# Reading the interface between a nanobody and a bacterial dehydrogenase domain

The target is a bacterial UDP-glucose/GDP-mannose dehydrogenase C-terminal domain-containing protein.

Target sequence: MEVLLLGLAYKKDVGDLRDSPAFDVARLLAERGAVIAYHDPFVPSAELNGARYRSTPLTAAALRRSDCVVLLTNHSSVDYAFVLRKAPIIVDTRNQYGSLGRSSAKVVKL

Starting nanobody (VHH) sequence: QVQLVESGGGLAKPGGSLRLSCVATGTKVSYYINGWYRQAPGKDRELVAEITPDGSTKYADSVKGRFTISRDDAKNAVYLQMSDLKSEDTAVYYCNIKDDPNGGGYRDSENYWGQGTRVTVSS

Folding the sequences together gives this model.
């Protein structure tokens, strides 16, 4: 199972990682056998689960190879309509799609 | 809705320079392969230059060393710097963004074109 984390930063539109839940989410998913990747336009690289990762370009290929996209930080520079068009399943922890007036069977709200 | 708007075309003398611009709205150019194509009168549209999301570039043999493609993510724009222009560069130039062809077969594959900007190179 491949999971793409969309956003690592604690707050939208900044690169501050302090207190970010993304690191706990990455750990818990990896404990369940998930392969983790991330995209964050403010965080070019980060340590996750003891290994160094680079931000994955947000492309159709990256989204389609993921079994699930988990939206953790709703940076305003990301095109969420593009993500919705390309991803198979989105776990929306920020109500990003509800705030845009969008609904889809692909979107699982938390 | 995705829209691409080219500008920067016009008349140039042989040996001259022009810079073409393509500004996108409705999506982010960095999510796609970005390209410049051209079509001379009576000819098929041909690839001039491409830039990928990771920044890799490729060029048609006829323009290598003379043209440079670049992208400005903050302005959501793709550029073609054209130098040492020749009469055979006369064409309508089109901006294109598209999904990676190796990811093809998806029903939501995207391919967008601008209206074009005319470049004329004559003495």
């Amino acid at each position: 199972m491949e999971v793409l984390l969309l956003g690592l930063a604690y707050k939208k539109d900044v690169g501050d990682l302090r207190d970010s839940p993304a690191f706990d989410v990455a750990r818990l998913l990896a404990e369940r056998g998930a392969v983790i990747a991330y995209h964050d336009p403010f965080v070019p690289s980060a340590e996750l689960n003891g290994a160094r990762y680079r931000s994955t370009p947000l492309t159709a290929a990256a989204l389609r190879r993921s079994d699930c996209v988990v939206l953790l930080t709703n940076h305003s520079s990301v095109d969420y309509a593009f993500v919705l068009r390309k991803a198979p399943i989105i776990v929306d922890t920020r109500n990003q799609y509800g705030s845009l007036g969008r609904s889809s069977a692909k979107v699982v709200k938390l | 809705q995705v829209q691409l708007v080219e500008s920067g075309g016009g008349l140039a003398k042989p040996g001259g320079s022009l810079r073409l611009s393509c500004v996108a709205t409705g999506t982010k150019v960095s999510y796609y392969i970005n390209g410049w194509y051209r079509q001379a009168p009576g000819k098929d549209r041909e690839l001039v230059a491409e830039i990928t999301p990771d920044g890799s570039t490729k060029y048609a043999d006829s323009v290598k060393g003379r043209f440079t493609i670049s992208r400005d993510d903050a302005k959501n724009a793709v550029y073609l710097q054209m130098s040492d222009l020749k009469s055979e560069d006369t064409a309508v130039y089109y901006c294109n963004i598209k999904d990676d062809p190796n990811g093809g077969g998806y029903r939501d594959s995207e391919n967008y074109w601008g209206q074009g900007t005319r470049v004329t190179v004559s003495s």

The target site spans two stretches. One has Pro57, Leu58 and Thr59 in a loop and Ala60, Ala61 and Arg64 in a helix. The other has Ser77, Val78 and Asp79 in a loop and Phe82, Arg85 and Lys86 in a helix.

All structures and binding effects here are computed by a model, not measured. Numbering runs sequentially along each chain, not by an antibody scheme. Each candidate makes substitutions in the nanobody and is compared with the best design so far. Initially that is the starting design, which has no reliable placement on the target.

## 1. Tyr31Trp

CDR1 residue Tyr31 has no established contacts. What does a larger aromatic ring do here?

Result: Tyr31Trp is expected to reduce affinity and is dropped. The placement remains uncertain, so contacts cannot explain why.

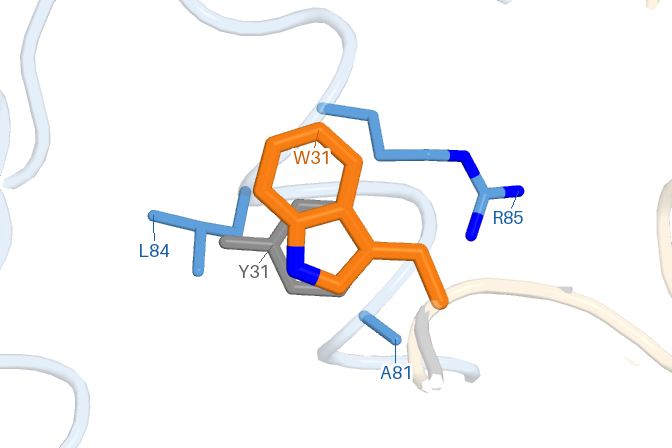
Tyr31Trp near target Ala81, Leu84 and Arg85, with the old binder laid onto the new pose (old side chain gray, new orange, target blue). The close-ups each come from a single predicted structure, whose polar contacts are dashed; some don't hold up in repeat predictions, and the text doesn't count them.

## 2. Asp99Tyr and Gly103Ala

Neither CDR3 residue has a known partner. What follows from trading a charge for a ring and adding a methyl group?

Result: This candidate is a poorer predicted binder. It has no dependable pose, and the two effects cannot be separated.

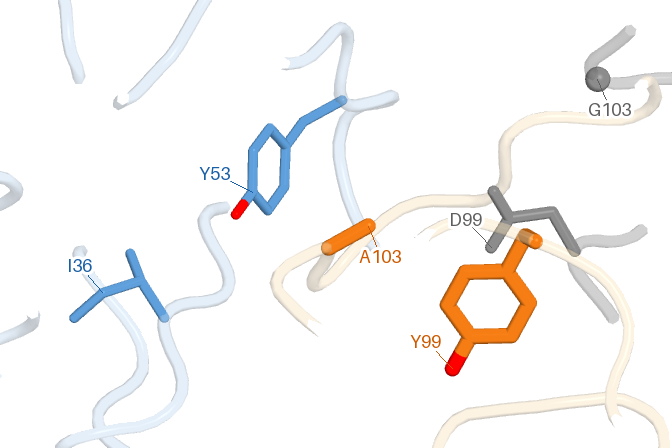
Asp99Tyr and Gly103Ala with target Ile36 and Tyr53, the old binder overlaid on the new pose.

## 3. Tyr32Trp and Tyr106His

These tyrosines, in CDR1 and CDR3, have no assigned contacts. How does the design respond when one ring grows and the other shrinks?

Result: The pair is expected to reduce affinity. With the docking still unresolved, no structural reason emerges.

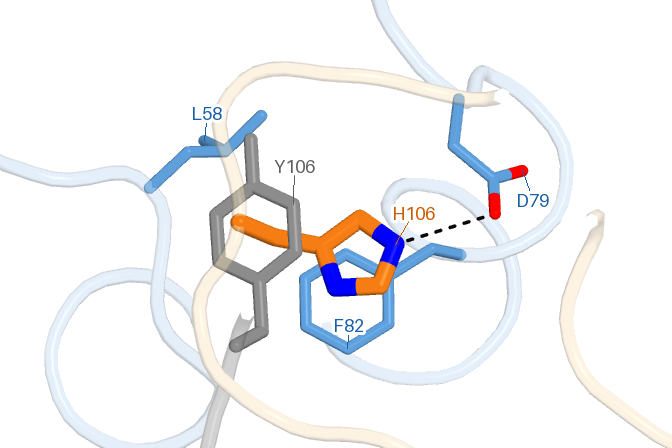
Tyr106His with target Leu58, Asp79 and Phe82, the old binder overlaid on the new pose.

## 4. Gly26Asp and Tyr31Gln

Both CDR1 residues lack defined contacts. What happens when the loop gains an acid and exchanges a ring for an amide?

Result: Predicted binding is poorer. The complex stays ill defined, and neither substitution can be singled out.

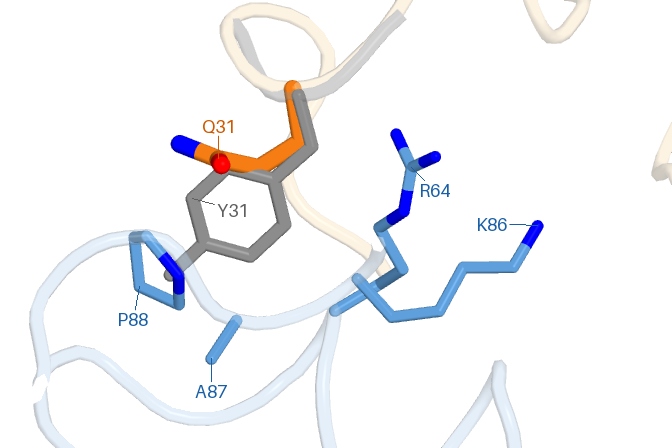
Tyr31Gln with target Arg64, Lys86, Ala87 and Pro88, the old binder overlaid on the new pose.

## 5. Pro53Tyr and Ser109Thr

No partners are established for Pro53 in CDR2 or Ser109 in CDR3. How do bulkier replacements fare?

Result: Together they are expected to reduce affinity, with no trustworthy contacts to account for it.

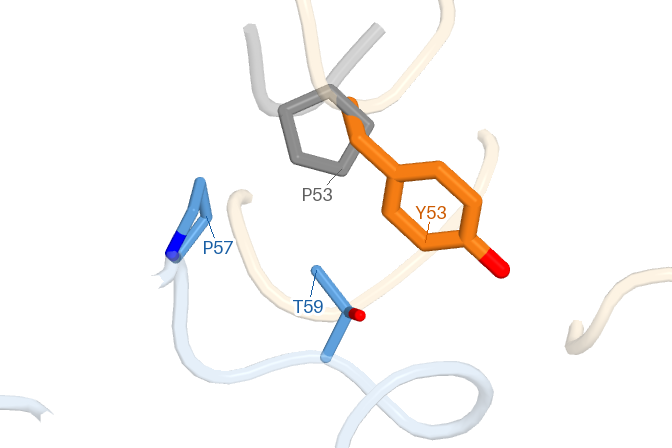
Pro53Tyr with target Pro57 and Thr59.

## 6. Tyr32Glu

What Tyr32 in CDR1 touches is unknown. What is the effect of a negative charge in its place?

Result: The glutamate makes a poorer predicted binder, again without a settled pose to interpret. The starting design remains the best design so far.

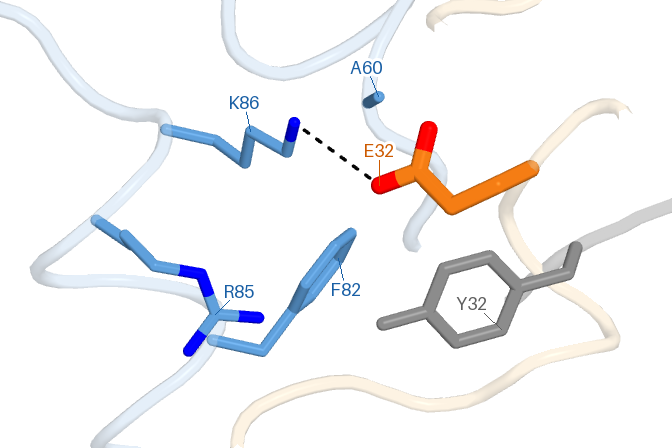
Tyr32Glu with target Ala60, Phe82, Arg85 and Lys86.

## 7. Tyr106Ser

Tyr106, in a glycine-rich stretch of CDR3, has no defined partner. What does a small polar side chain change?

Result: Tyr106Ser is expected to enhance affinity and is carried forward. The nanobody now has a defined pose, although Ser106 makes no consistent target contact. The benefit may be indirect: removing the ring could let CDR3 settle against the target.

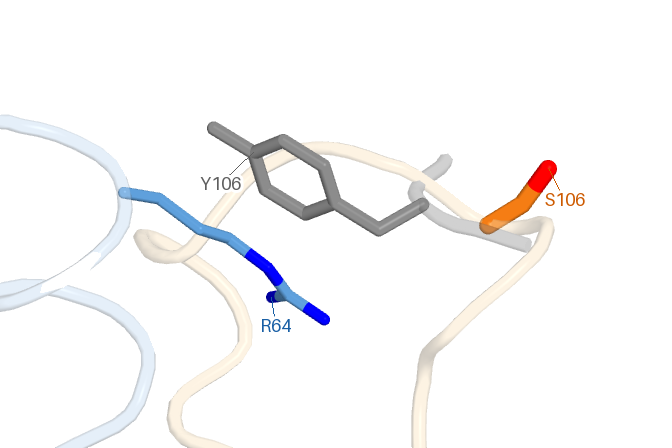
Tyr106Ser with target Arg64.

## 8. Gly26Ala

Gly26 in CDR1 only grazes target Asp79. Does an added methyl group matter?

Result: Predicted affinity is essentially unchanged, and glycine stays. Ala26 makes the same faint contact, which suggests a peripheral position.

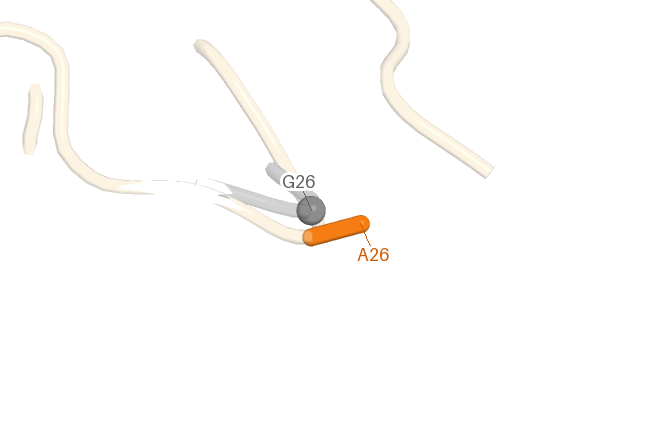
Gly26Ala, with no target residue close enough to draw.

## 9. Tyr31Lys

Tyr31 now rests against target Leu58, Asp79 and Phe82 and hydrogen-bonds to the Asp79 backbone. How does a flexible, positive side chain compare?

Result: The candidate is a far poorer predicted binder, and its placement becomes unreliable. Lysine might seem to suit Asp79, but it probably cannot reproduce tyrosine's combination of a flat packing surface and a well-placed hydrogen bond.

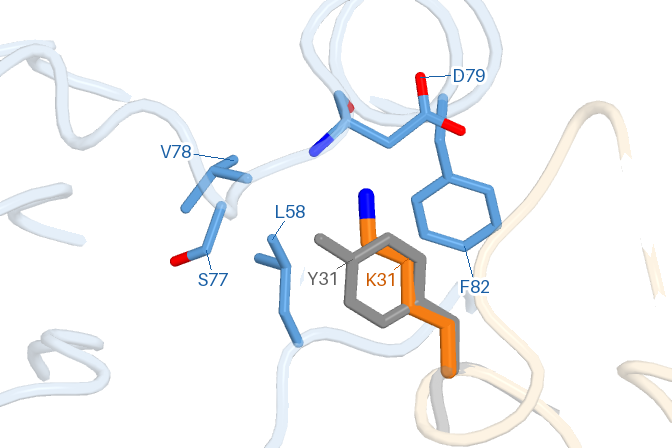
Tyr31Lys laid onto the earlier pose, with target Leu58, Asp79 and Phe82.

## 10. Tyr32Ile and Gly104Phe

Tyr32 in CDR1 lies against target Phe82 and hydrogen-bonds to target Arg85, while Gly104 in CDR3 has no regular contact. What do two hydrophobic replacements do?

Result: They are expected to reduce affinity sharply, and the defined pose disappears. Losing the tyrosine's contacts, crowding CDR3 with a ring, or both could be responsible.

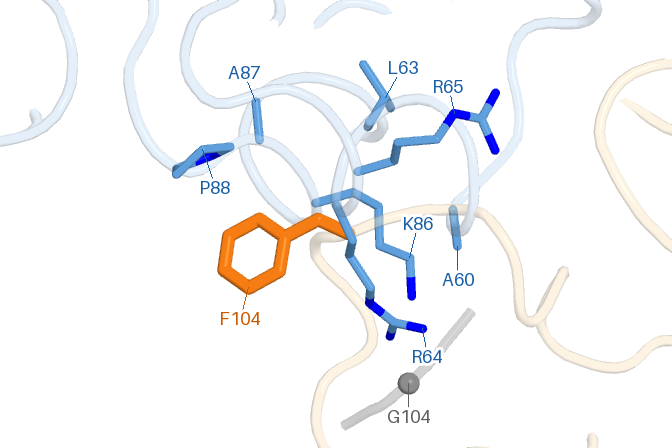
Gly104Phe laid onto the earlier pose, with target Ala60, Arg64 and Lys86.

## 11. Ser109Gly

Ser109 in CDR3 just brushes target Arg64. What happens without its side chain?

Result: Predicted binding holds level, and serine is retained. Gly109 brushes Arg64 too, so the hydroxyl appears to contribute little.

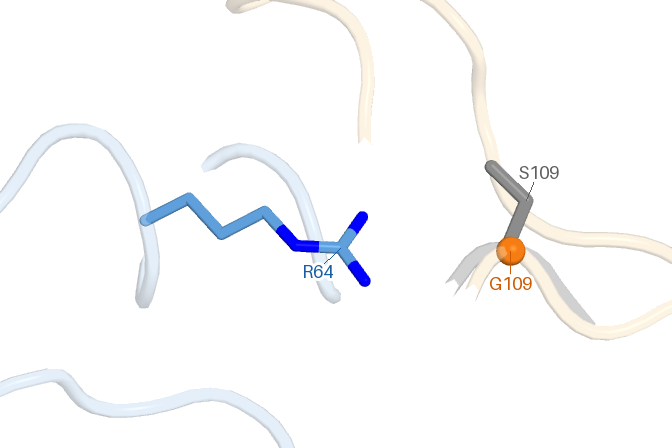
Ser109Gly with target Arg64.

## 12. Pro101Asp

Pro101 in CDR3 has no persistent target contact. What comes of replacing its rigid ring with an acid?

Result: Pro101Asp is expected to enhance affinity greatly and joins Tyr106Ser in the best design so far. Asp101 forms a salt bridge with target Arg64 and packs against it and Ala61. The neighboring binder residue Asp100 gains packing and a hydrogen bond with target Thr59, plus a hydrogen bond to the backbone of target Ala60. Charge pairing likely helps, and removing proline may free the loop to fit the helix.

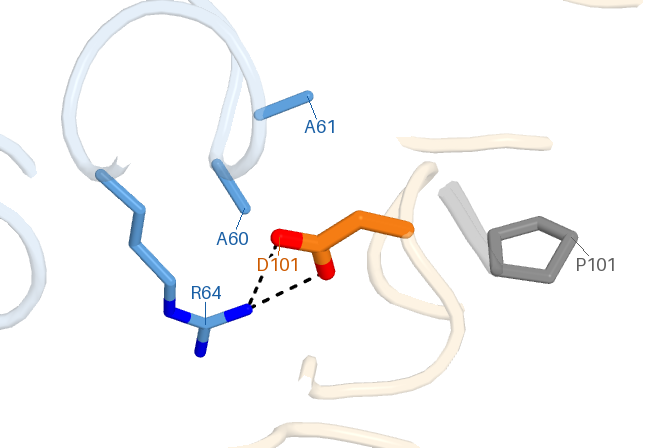
Pro101Asp with target Ala60, Ala61 and Arg64.

## 13. Tyr31Asp and Gly103Tyr

Tyr31 still contacts target Leu58, Asp79 and Phe82, and Gly103 makes a backbone hydrogen bond to target Arg64. What if CDR1 gives up a ring and CDR3 gains one?

Result: This is a much poorer predicted binder, with no dependable pose. Asp31 would forfeit ring packing and bring a like charge near target Asp79, while Tyr103 could distort the backbone beside Arg64. Either might explain the decline.

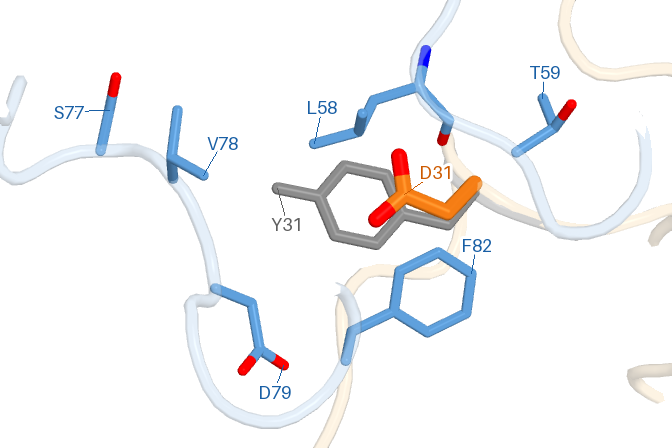
Tyr31Asp laid onto the earlier pose, with target Leu58, Asp79 and Phe82.

## 14. Pro53Ser and Glu110Asp

Pro53 in CDR2 sits against target Thr59, and Glu110 in CDR3 forms salt bridges with target Arg85 and Lys86. How do a serine and a shorter acid compare?

Result: The pair is expected to enhance affinity, and both are kept. Ser53 only skims target Pro57 and Thr59, Asp110 preserves both salt bridges, and binder Asp101 gains packing on target Ala60. CDR3 may sit more snugly, but neither substitution can be credited alone.

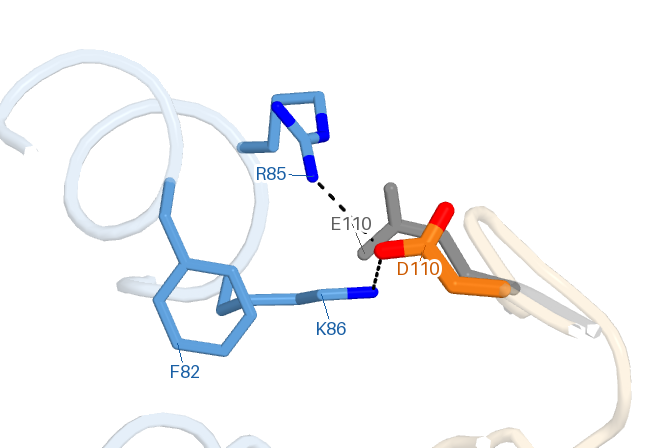
Glu110Asp with target Phe82, Arg85 and Lys86.

## 15. Asp110Met

Asp110 pairs with target Arg85 and Lys86. What does an uncharged, hydrophobic side chain do here?

Result: Methionine gives a far poorer predicted binder and is discarded. It packs against Arg85, but both salt bridges vanish. Since glutamate and aspartate each make them, negative charge is probably the key property here.

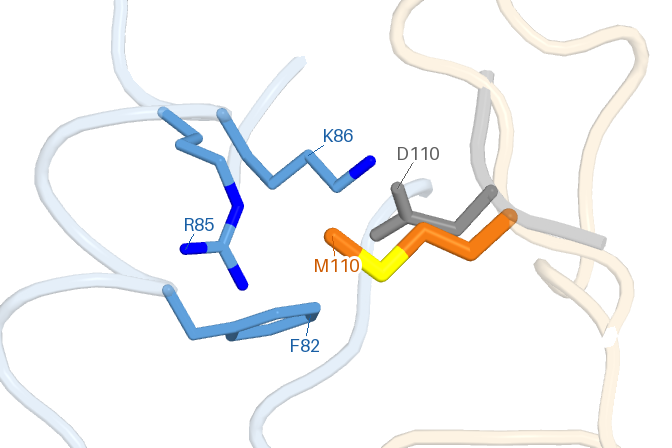
Asp110Met with target Phe82, Arg85 and Lys86.

## 16. Lys28Ile and Gly105Asn

Lys28 in CDR1 hydrogen-bonds to the backbone of target Ser77, while Gly105 in CDR3 has no lasting contact. How do isoleucine and asparagine fare?

Result: The pair is expected to reduce affinity substantially, and the pose becomes uncertain. Isoleucine's side chain cannot donate a hydrogen bond, and asparagine may restrict the loop, but their contributions cannot be separated.

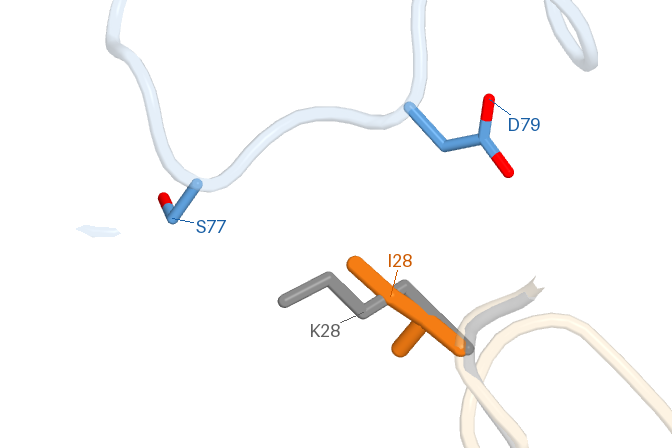
Lys28Ile laid onto the earlier pose, with target Ser77 and Asp79.

## What this target wants

Candidate 14 is the best overall, carrying Pro53Ser, Pro101Asp, Tyr106Ser and Glu110Asp. It is a far better predicted binder than the starting design, with a confidently modelled interface.

Final sequence: QVQLVESGGGLAKPGGSLRLSCVATGTKVSYYINGWYRQAPGKDRELVAEITSDGSTKYADSVKGRFTISRDDAKNAVYLQMSDLKSEDTAVYYCNIKDDDNGGGSRDSDNYWGQGTRVTVSS

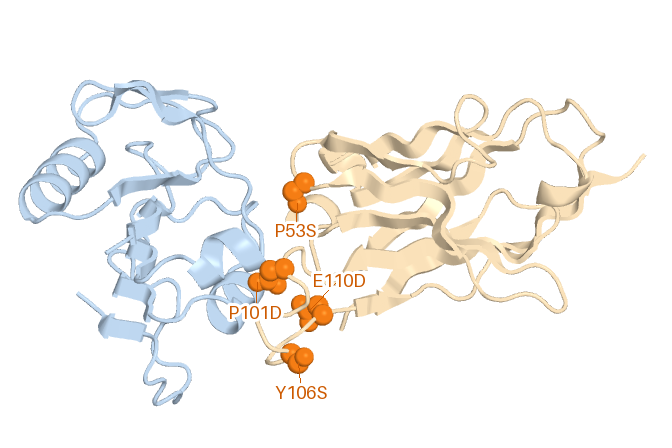
The whole final complex, target pale blue and binder pale orange, with side chains that differ from the start as orange spheres.

The predictions favor an acidic CDR3 facing the target's basic residues. Binder Asp99 forms salt bridges with target Arg64 and Lys86, Asp101 with Arg64, and Asp110 with Arg85 and Lys86. Binder Asp100 hydrogen-bonds to target Thr59 and the backbones of Ala60 and Ala61. Binder Gly103 and Asp108 add backbone hydrogen bonds to target Arg64 and Lys86, respectively.

In CDR1, they favor tyrosine at 31, against target Leu58, Asp79 and Phe82, and at 32, against Phe82. Binder Lys28 supplies a hydrogen bond to target Ser77, though its value is not tested alone. Small changes at binder positions 26 and 109 make little predicted difference.

The predictions argue against replacing either CDR1 tyrosine, removing the charge at 110, or keeping the original proline at 101 and tyrosine at 106. Enlarging glycines 103 to 105 also looks risky, although each such change comes paired with another substitution.